Designing a minibinder for holo-[acyl-carrier-protein] synthase

The starting design is a helical minibinder of 72 residues that lays its first and third helices across the strands of holo-[acyl-carrier-protein] synthase from Bacillota. All structures and outcomes here are computed, and none has been tested experimentally.

Target: MNGSVGMDLAEISRIRKAMENPRFLLEFFTESERAYITARHTPEQSAAGAWAAKEAFSKAVGTGVRGWSLREVEVLHDPLGQPVLRLHGRAAQQFSDYAFSLSISHTDTMAAAVVLAEKQGGK

Starting design: DDDDDADEEDLREIVERILRQLLRLFRRRDRSDRAMRIYERFTRKLREADSVRAYLRVLERAIAEFDEAMRQ

Modelled complex:
């Protein structure tokens, strides 16, 4: 079995404070992610979920953020509204032999993300 | 105080949700009873936990156990 689990918790209030600086969204989120987030009824909740997902991804792959950036790990939503990961740039190249599963949950005060990372093929 | 109590209950709730999501995601790839056994054990531990620190410990250990299962 060539896989691992990453998890992260984000306090929504801390993300709300971070969002007061417009560079936060610009630095760490793609245009598509920002459009989704800002269109939500509670943008800070959606941003916290996406942030936790990027951090959970980093923990699941176990390398830290080296040679790629968190913006390259894009959190999208399918037609049913379920979160999915899409990799870009150097992250896509570095982790091209991985498959990922993502789940995001939240309460009024916290967002959590779990990522399962599985390296495909042989060893 | 009351804010701390609300934060504690929210934490307990999110840990419970994480355990359910781990079960769901893991079972898609492993149809054995292994994921269910981990889930049931840590759900029981969560019910017995009575503090923020205990909730986080349950979460940390559940993640570690699912992570180990991914490597088997």
């Amino acid at each position: 079995m060539n896989g691992s689990v990453g998890m992260d918790l984000a306090e929504i209030s801390r993300i709300r404070k971070a969002m007061e600086n417009p560079r936060f969204l610009l630095e760490f989120f793609t245009e598509s992610e920002r459009a989704y987030i800002t269109a939500r009824h509670t943008p800070e909740q959606s941003a916290a979920g996406a942030w936790a997902a990027k951090e959970a991804f980093s923990k699941a792959v176990g390398t830290g953020v080296r040679g790629w950036s968190l913006r390259e790990v894009e959190v999208l939503h399918d037609p049913l509204g379920q979160p999915v990961l899409r990799l870009h740039g150097r992250a896509a190249q570095q982790f091209s032999d991985y498959a990922f599963s993502l789940s995001i949950s939240h309460t009024d005060t916290m967002a959590a993300a779990v990522v399962l990372a599985e390296k495909q093929g042989g060893k | 105080d009351d804010d701390d109590d609300a934060d504690e209950e929210d934490l307990r709730e999110i840990v419970e949700r994480i355990l359910r999501q781990l079960l769901r995601l893991f079972r898609r790839r492993d149809r054995s009873d292994r994921a269910m056994r981990i889930y049931e054990r840590f759900t029981r531990k969560l019910r017995e936990a009575d503090s923020v620190r205990a909730y986080l410990r349950v979460l940390e250990r559940a993640i570690a156990e699912f992570d180990e299962a991914m490597r088997q």

Helix 1 runs from the target's loop at T107 and T109, past S105 and S103, to E118. Helix 3 covers the target's opening stretch, from G3 to L9. Each round edits the binder and compares it with the baseline, the best design so far.

Round 1. D10 hydrogen-bonds to target T109, and R29 forms a salt bridge with target E118. Does D10→S + R29→M make this a weaker binder in the model? Prediction: yes, weaker. Both new residues only graze the target. Binder R31 takes over the salt bridge, but apparently cannot make up for the lost polar contacts.

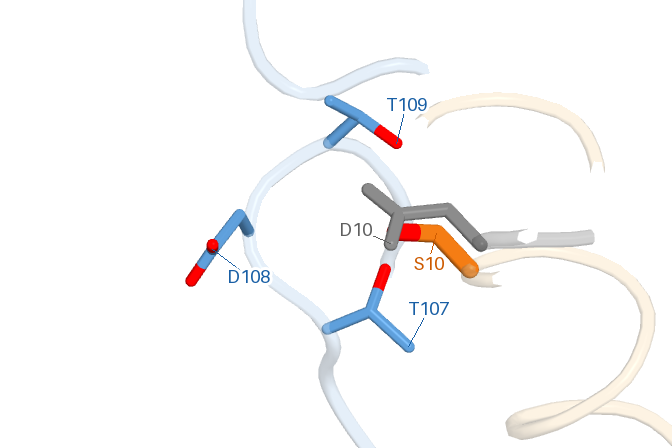
D10→S beside target T107, D108 and T109, with the old side chain gray, the new one orange and target residues blue. The close-ups each come from a single predicted structure, whose polar contacts are dashed; the text counts only contacts that most of the models share.

Round 2. I63 packs against target V5 and M7, while F66 brushes V5. If the binder carried I63→T + F66→G, would predicted binding strengthen? Prediction: no, it would weaken sharply. No reliable pose emerges. Threonine brings a hydroxyl to a greasy patch, and glycine may destabilize the helix.

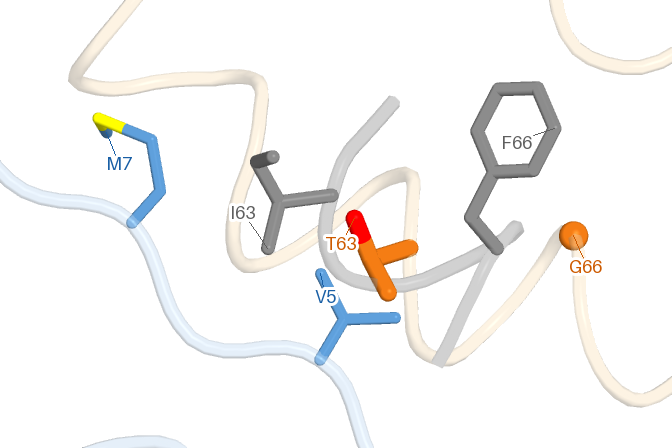
I63→T + F66→G laid onto the earlier design's pose, near target V5 and M7.

Round 3. L59 rests on target M7 and L9, and Q72 grazes target M1. Hypothetically, would L59→Y + Q72→Y make binding worse or better? Prediction: much worse. Y59 keeps the same partners, Y72 finds no steady one, and binder I63 loses target V5. The larger ring at 59 may shift helix 3.

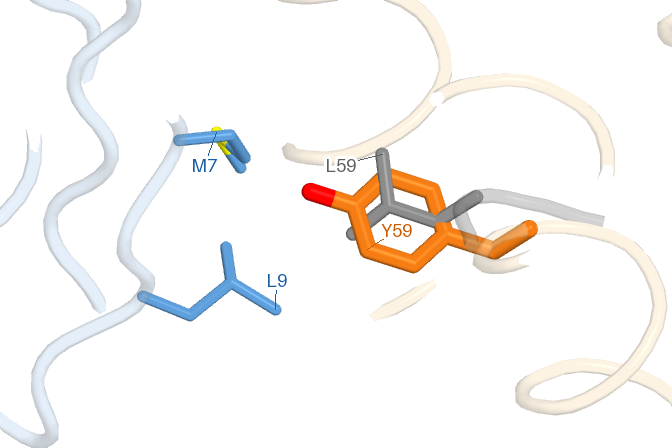
L59→Y beside target M7 and L9.

Round 4. L22 packs against target V114, and Q72 lies at the fringe by target M1. Does L22→I + Q72→F weaken modelled binding? Prediction: yes, greatly. I22 still meets V114, and F72 makes no lasting contact. The contacts do not explain so large a drop.

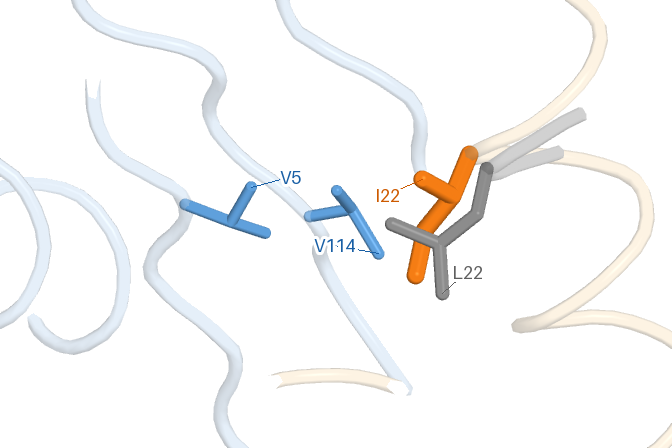
L22→I near target V5 and V114.

Round 5. R17 lies on target S105 and hydrogen-bonds to the backbone of target H106, while R71 skims target M1 and G3. With R17→K + R71→N, would predicted binding get stronger? Prediction: yes, stronger. K17 preserves arginine's contacts, and N71 adds a hydrogen bond to the G3 backbone. That bond is a plausible reason, though the edits are not tested apart. Both enter the baseline.

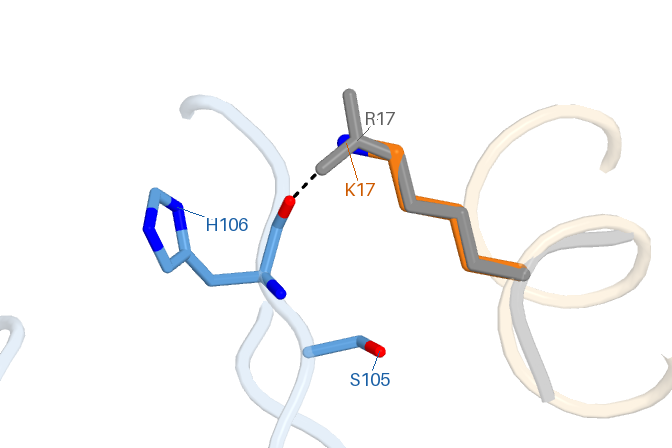
R17→K beside target S105 and H106.

Round 6. D10 hydrogen-bonds to target T107 and T109, and M70 sits against target G3, S4 and L116. Would D10→A + M70→F be expected to bind worse or better? Prediction: far worse. A10 lets go of the loop. F70 trades S4 for target V5, and binder L25 loses L116. Missing hydrogen bonds and a rigid ring replacing flexible methionine could both contribute.

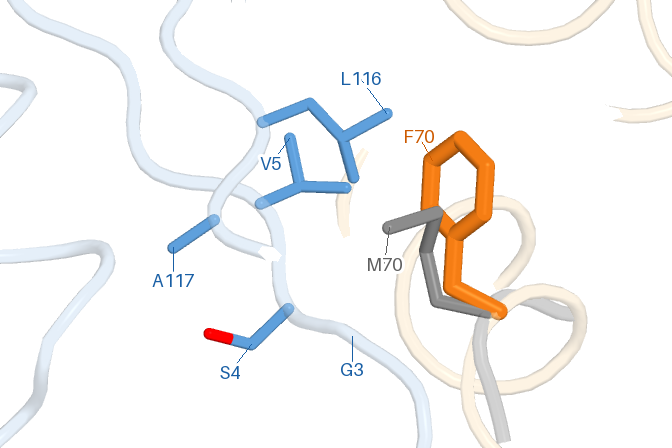
M70→F among target G3, S4, V5, L116 and A117.

Round 7. Q21 hydrogen-bonds to target S103, and M70 spans target G3, S4 and L116. Does Q21→Y + M70→I lower predicted affinity? Prediction: yes, by a wide margin. Y21 bonds to the backbone of target L102 and leans on target V114, which binder L22 no longer touches. I70 reaches only target M1 and G3. The tyrosine may crowd its neighbors, while isoleucine seems to lack methionine's reach.

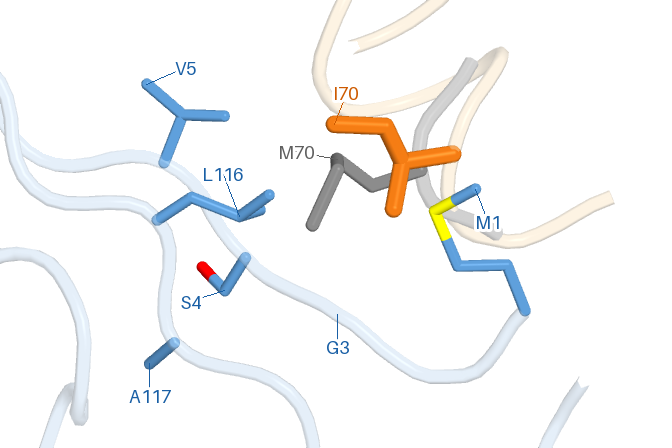
I70 from the M70→I edit, near target M1, G3, S4, V5 and L116.

Round 8. D10 holds target T107 and T109, while D67 packs on target S4 and V5 and bonds to the V5 backbone. If the binder carried D10→R + D67→T, would modelled binding strengthen? Prediction: no, it would weaken. R10 gains a salt bridge with target D108 but gives up the threonine hydrogen bonds, and T67 loses the backbone bond. The new charge pair seems a poor exchange.

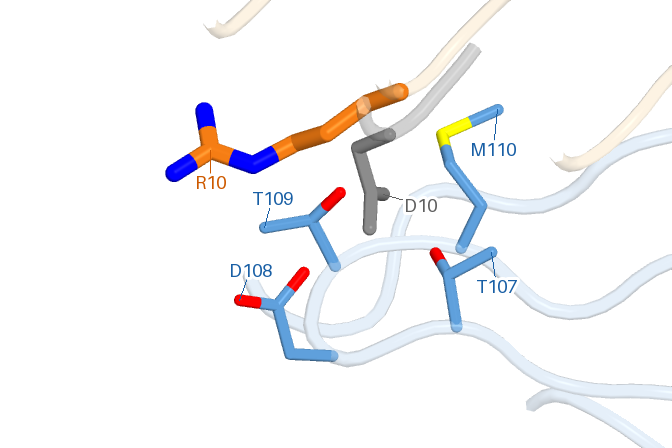
D10→R beside target T107, D108, T109 and M110.

Round 9. K17 contacts target S105 and the H106 backbone, and F26 brushes target L116. Hypothetically, would K17→N + F26→A make binding worse or better? Prediction: much worse. The binder has no dependable placement. Asparagine may be too short to reach H106, and removing the ring at 26 may hollow out the binder's own core.

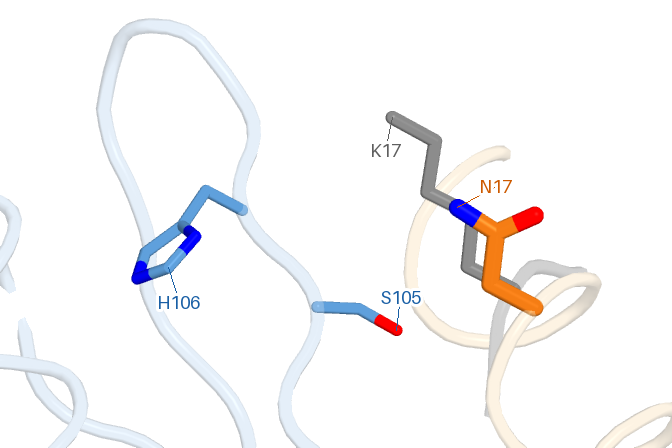
K17→N near target S105 and H106.

Round 10. E13 rests on target T107, and I63 on target V5 and M7. Does E13→D + I63→F make a weaker binder in the model? Prediction: yes, far weaker. D13 hardly reaches T107. F63 adds contact with target G6, but binder L25 loses target S101 and L102, suggesting that the ring pushes the binder out of position.

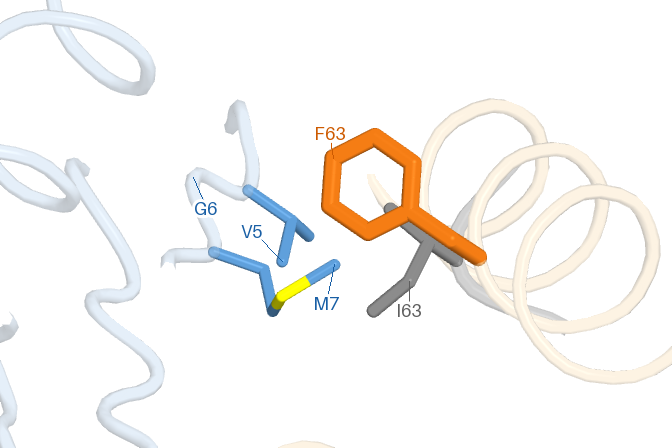
I63→F against target V5, G6 and M7.

Round 11. E13 packs on target T107, and Q21 bonds to target S103. Would E13→Q + Q21→H strengthen predicted binding? Prediction: no, it would weaken instead. Q13 keeps only a glancing contact. H21 moves its hydrogen bond to target S105, while binder L25 slips off target L102 and S103. A ring may fit awkwardly over these serines.

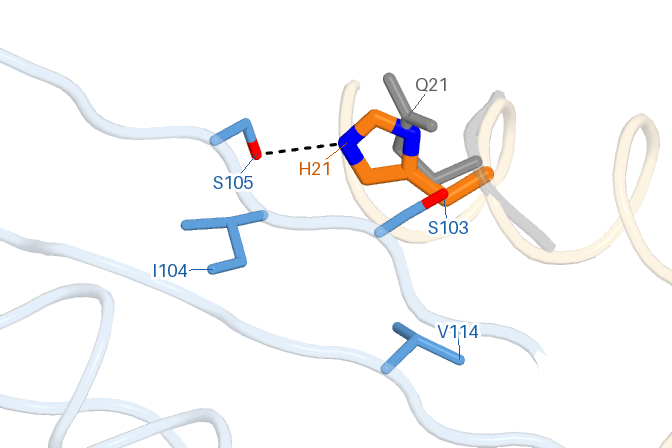
Q21→H near target S103, I104, S105 and V114.

Round 12. L22 meets target V114, and F66 just reaches target V5. Would L22→M + F66→L be expected to bind worse or better? Prediction: worse. M22 keeps V114, and L66 packs on V5 while binder I63 loses it. Packing is redistributed, which does not clearly account for the decline.

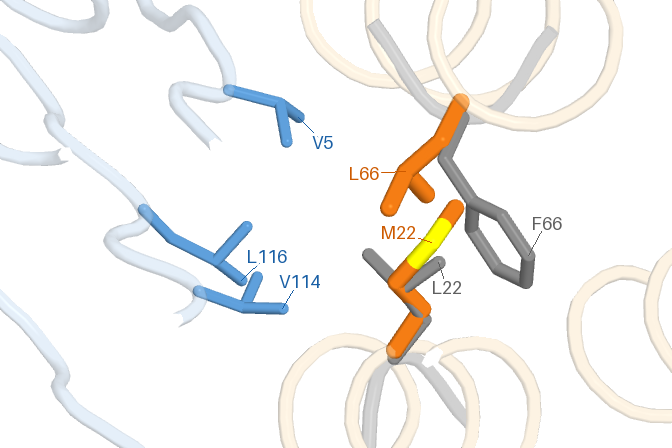
L22→M + F66→L near target V5, V114 and L116.

Round 13. D10 bonds to target T107 and T109, and R29 pairs with target E118. Does D10→E + R29→Y weaken modelled binding? Prediction: yes, weaker. E10 bonds to T109 and the backbone of target D108, but loses T107 and lies near D108's negative charge. Y29 bonds to target S101 and packs on target M1, L116 and E118. These additions probably fail to repay the lost salt bridge and altered loop contacts.

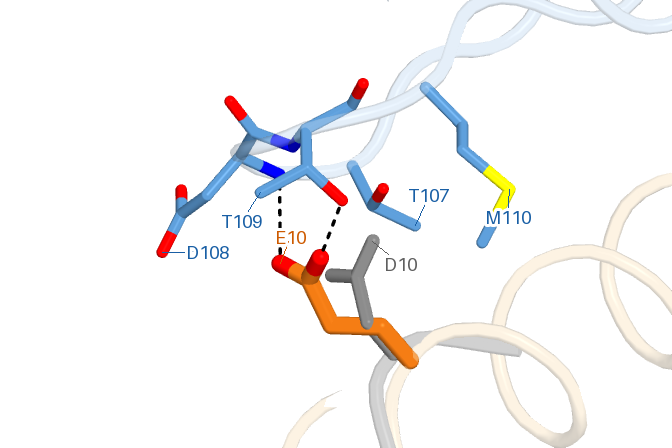
D10→E beside target T107, D108, T109 and M110.

Round 14. Q21 hydrogen-bonds to target S103, and I63 covers target V5 and M7. If the binder carried Q21→D + I63→V, would predicted binding get stronger? Prediction: yes, it would. D21 bonds to both S103 and target S105, while V63 packs on M7 alone. A compact carboxylate plausibly suits the neighboring hydroxyls, and valine stays nonpolar without crowding. Neither edit can claim sole credit, and both join the baseline.

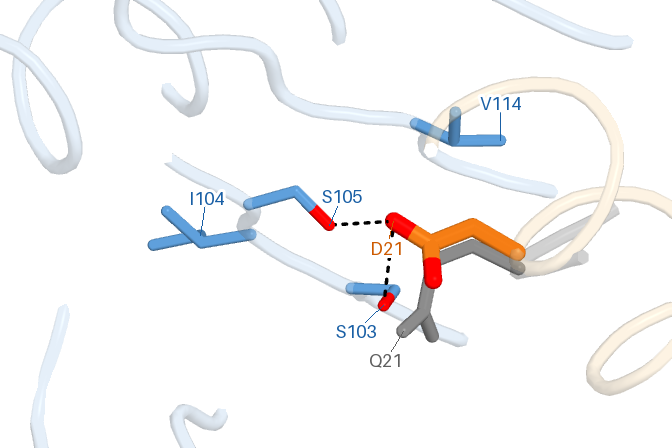
Q21→D near target S103, I104, S105 and V114.

Round 15. I18 packs on target M7, L9 and A112, and L25 nestles among target S101, L102, S103, V114 and L116. Hypothetically, would I18→V + L25→Y make binding worse or better? Prediction: far worse. The model cannot settle on a trustworthy pose. Tyrosine may be too large for the space leucine fills, although the valine cannot be ruled out.

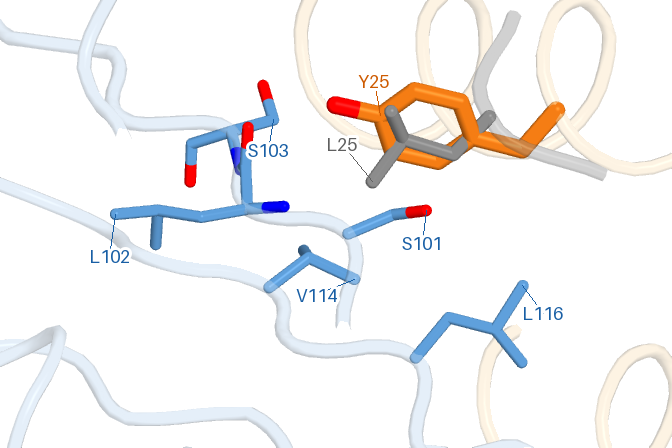
L25→Y among target S101, L102, S103, V114 and L116.

Round 16. L22 sits on target V114, while R31 has no steady partner. Does L22→A + R31→Y reduce predicted affinity? Prediction: yes, it does. A22 only skims target M7 and V114, and Y31 grazes target N2. Binder L59 and D67 also lose packing on target M7 and V5, respectively. Alanine probably leaves a gap that lets the helices shift.

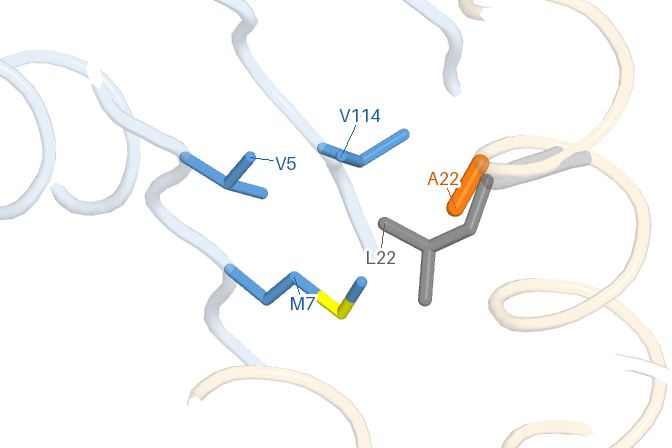
L22→A near target V5, M7 and V114.

Round 17. D2 makes no lasting target contact, and I18 lies on target M7, L9 and A112. With D2→P + I18→A, would modelled binding strengthen? Prediction: no, it would stay about the same. P2 remains free, A18 makes only faint contact, and binder I14 picks up target A111. Position 18 apparently tolerates shrinking, which points toward L25→Y as the trouble in round 15. The baseline is kept.

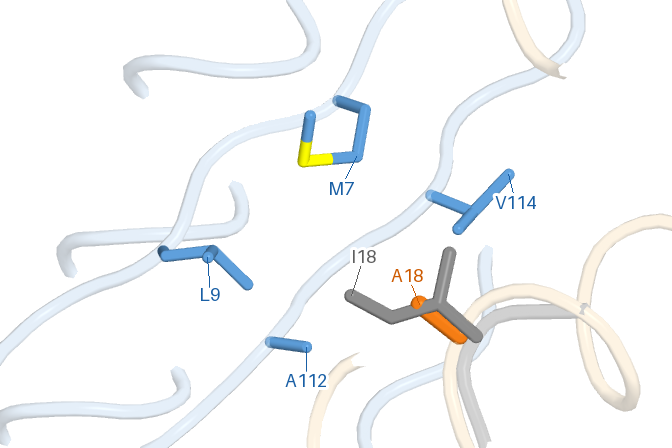
I18→A near target M7, L9, A112 and V114.

Round 18. D10 bonds to target T107 and T109, including the latter's backbone, and N71 bonds to the backbone of target N2 and G3. Would D10→S + N71→I be expected to bind worse or better? Prediction: worse. S10 still bonds to both threonines, but loses the packing and the backbone bond. Isoleucine's side chain cannot hydrogen-bond, and I71 merely brushes the target. Both ends of the interface likely loosen.

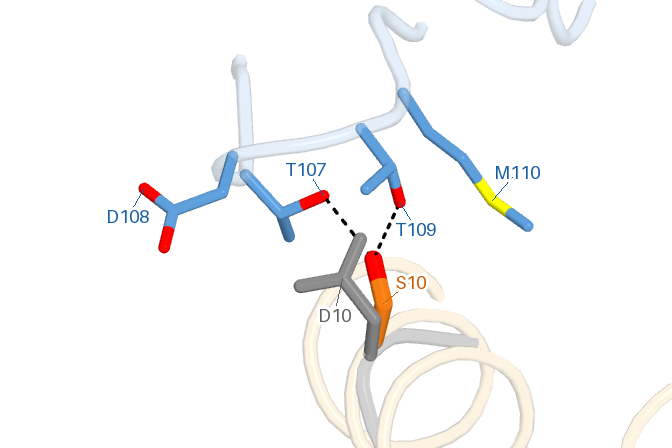
D10→S beside target T107, D108, T109 and M110.

Round 19. Neither D3 nor E65 touches the target steadily. Does D3→E + E65→A make this a weaker binder in the model? Prediction: no, binding is essentially unchanged. The replacements also stay clear of the target, which probably explains their small effect. The baseline stands.

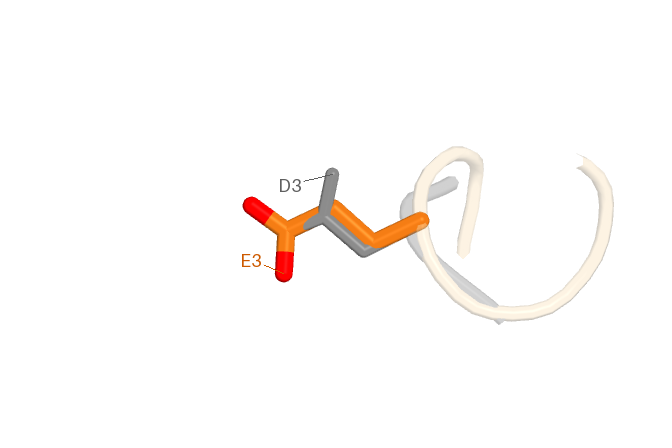
D3→E, with no target residue close enough to be drawn.

The best design is the round 14 baseline, carrying R17→K + Q21→D + V at 63 (I63→V) + R71→N. It is predicted to bind far better than the start, with a confidently modelled interface.

Final design: DDDDDADEEDLREIVEKILRDLLRLFRRRDRSDRAMRIYERFTRKLREADSVRAYLRVLERAVAEFDEAMNQ

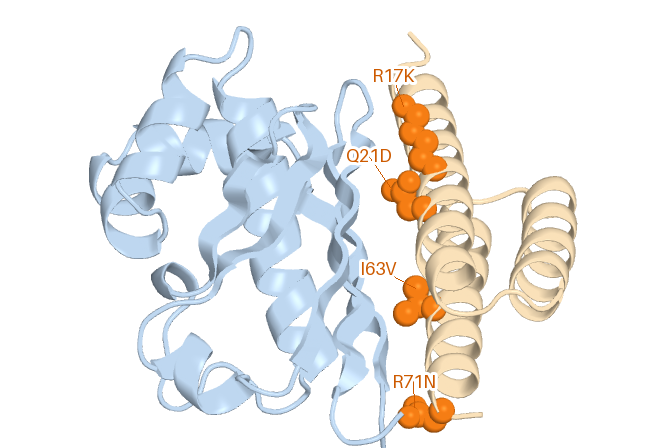
The final complex, with the target pale blue, the binder pale orange and side chains that differ from the start as orange spheres.

What does this target want? Because the edits come in pairs, preferences at single positions remain inferences. The predictions favor a nonpolar center of moderate size: binder L22 on target V114, L25 between target S101 and L116, L59 and V63 over target M7, and flexible M70 reaching target L116. Binder I14 also packs broadly but is never varied, while position 18 accepts alanine.

Around that center, the predictions favor polar side chains of the right reach. Binder D10 holds the target's threonine loop, and every variant replacing it fares worse, as do those replacing E13 beside it. Binder K17 reaches the backbone of target H106, D21 bridges target S103 and S105, and R29 pairs with target E118. Binder D67 and N71 bond to the backbone of the target's opening stretch.

The predictions argue against aromatic rings at binder positions 21, 25, 59, 63 and 70, against stripping down F26 or F66 despite their light target contact, and against trading established hydrogen bonds or salt bridges for extra bulk.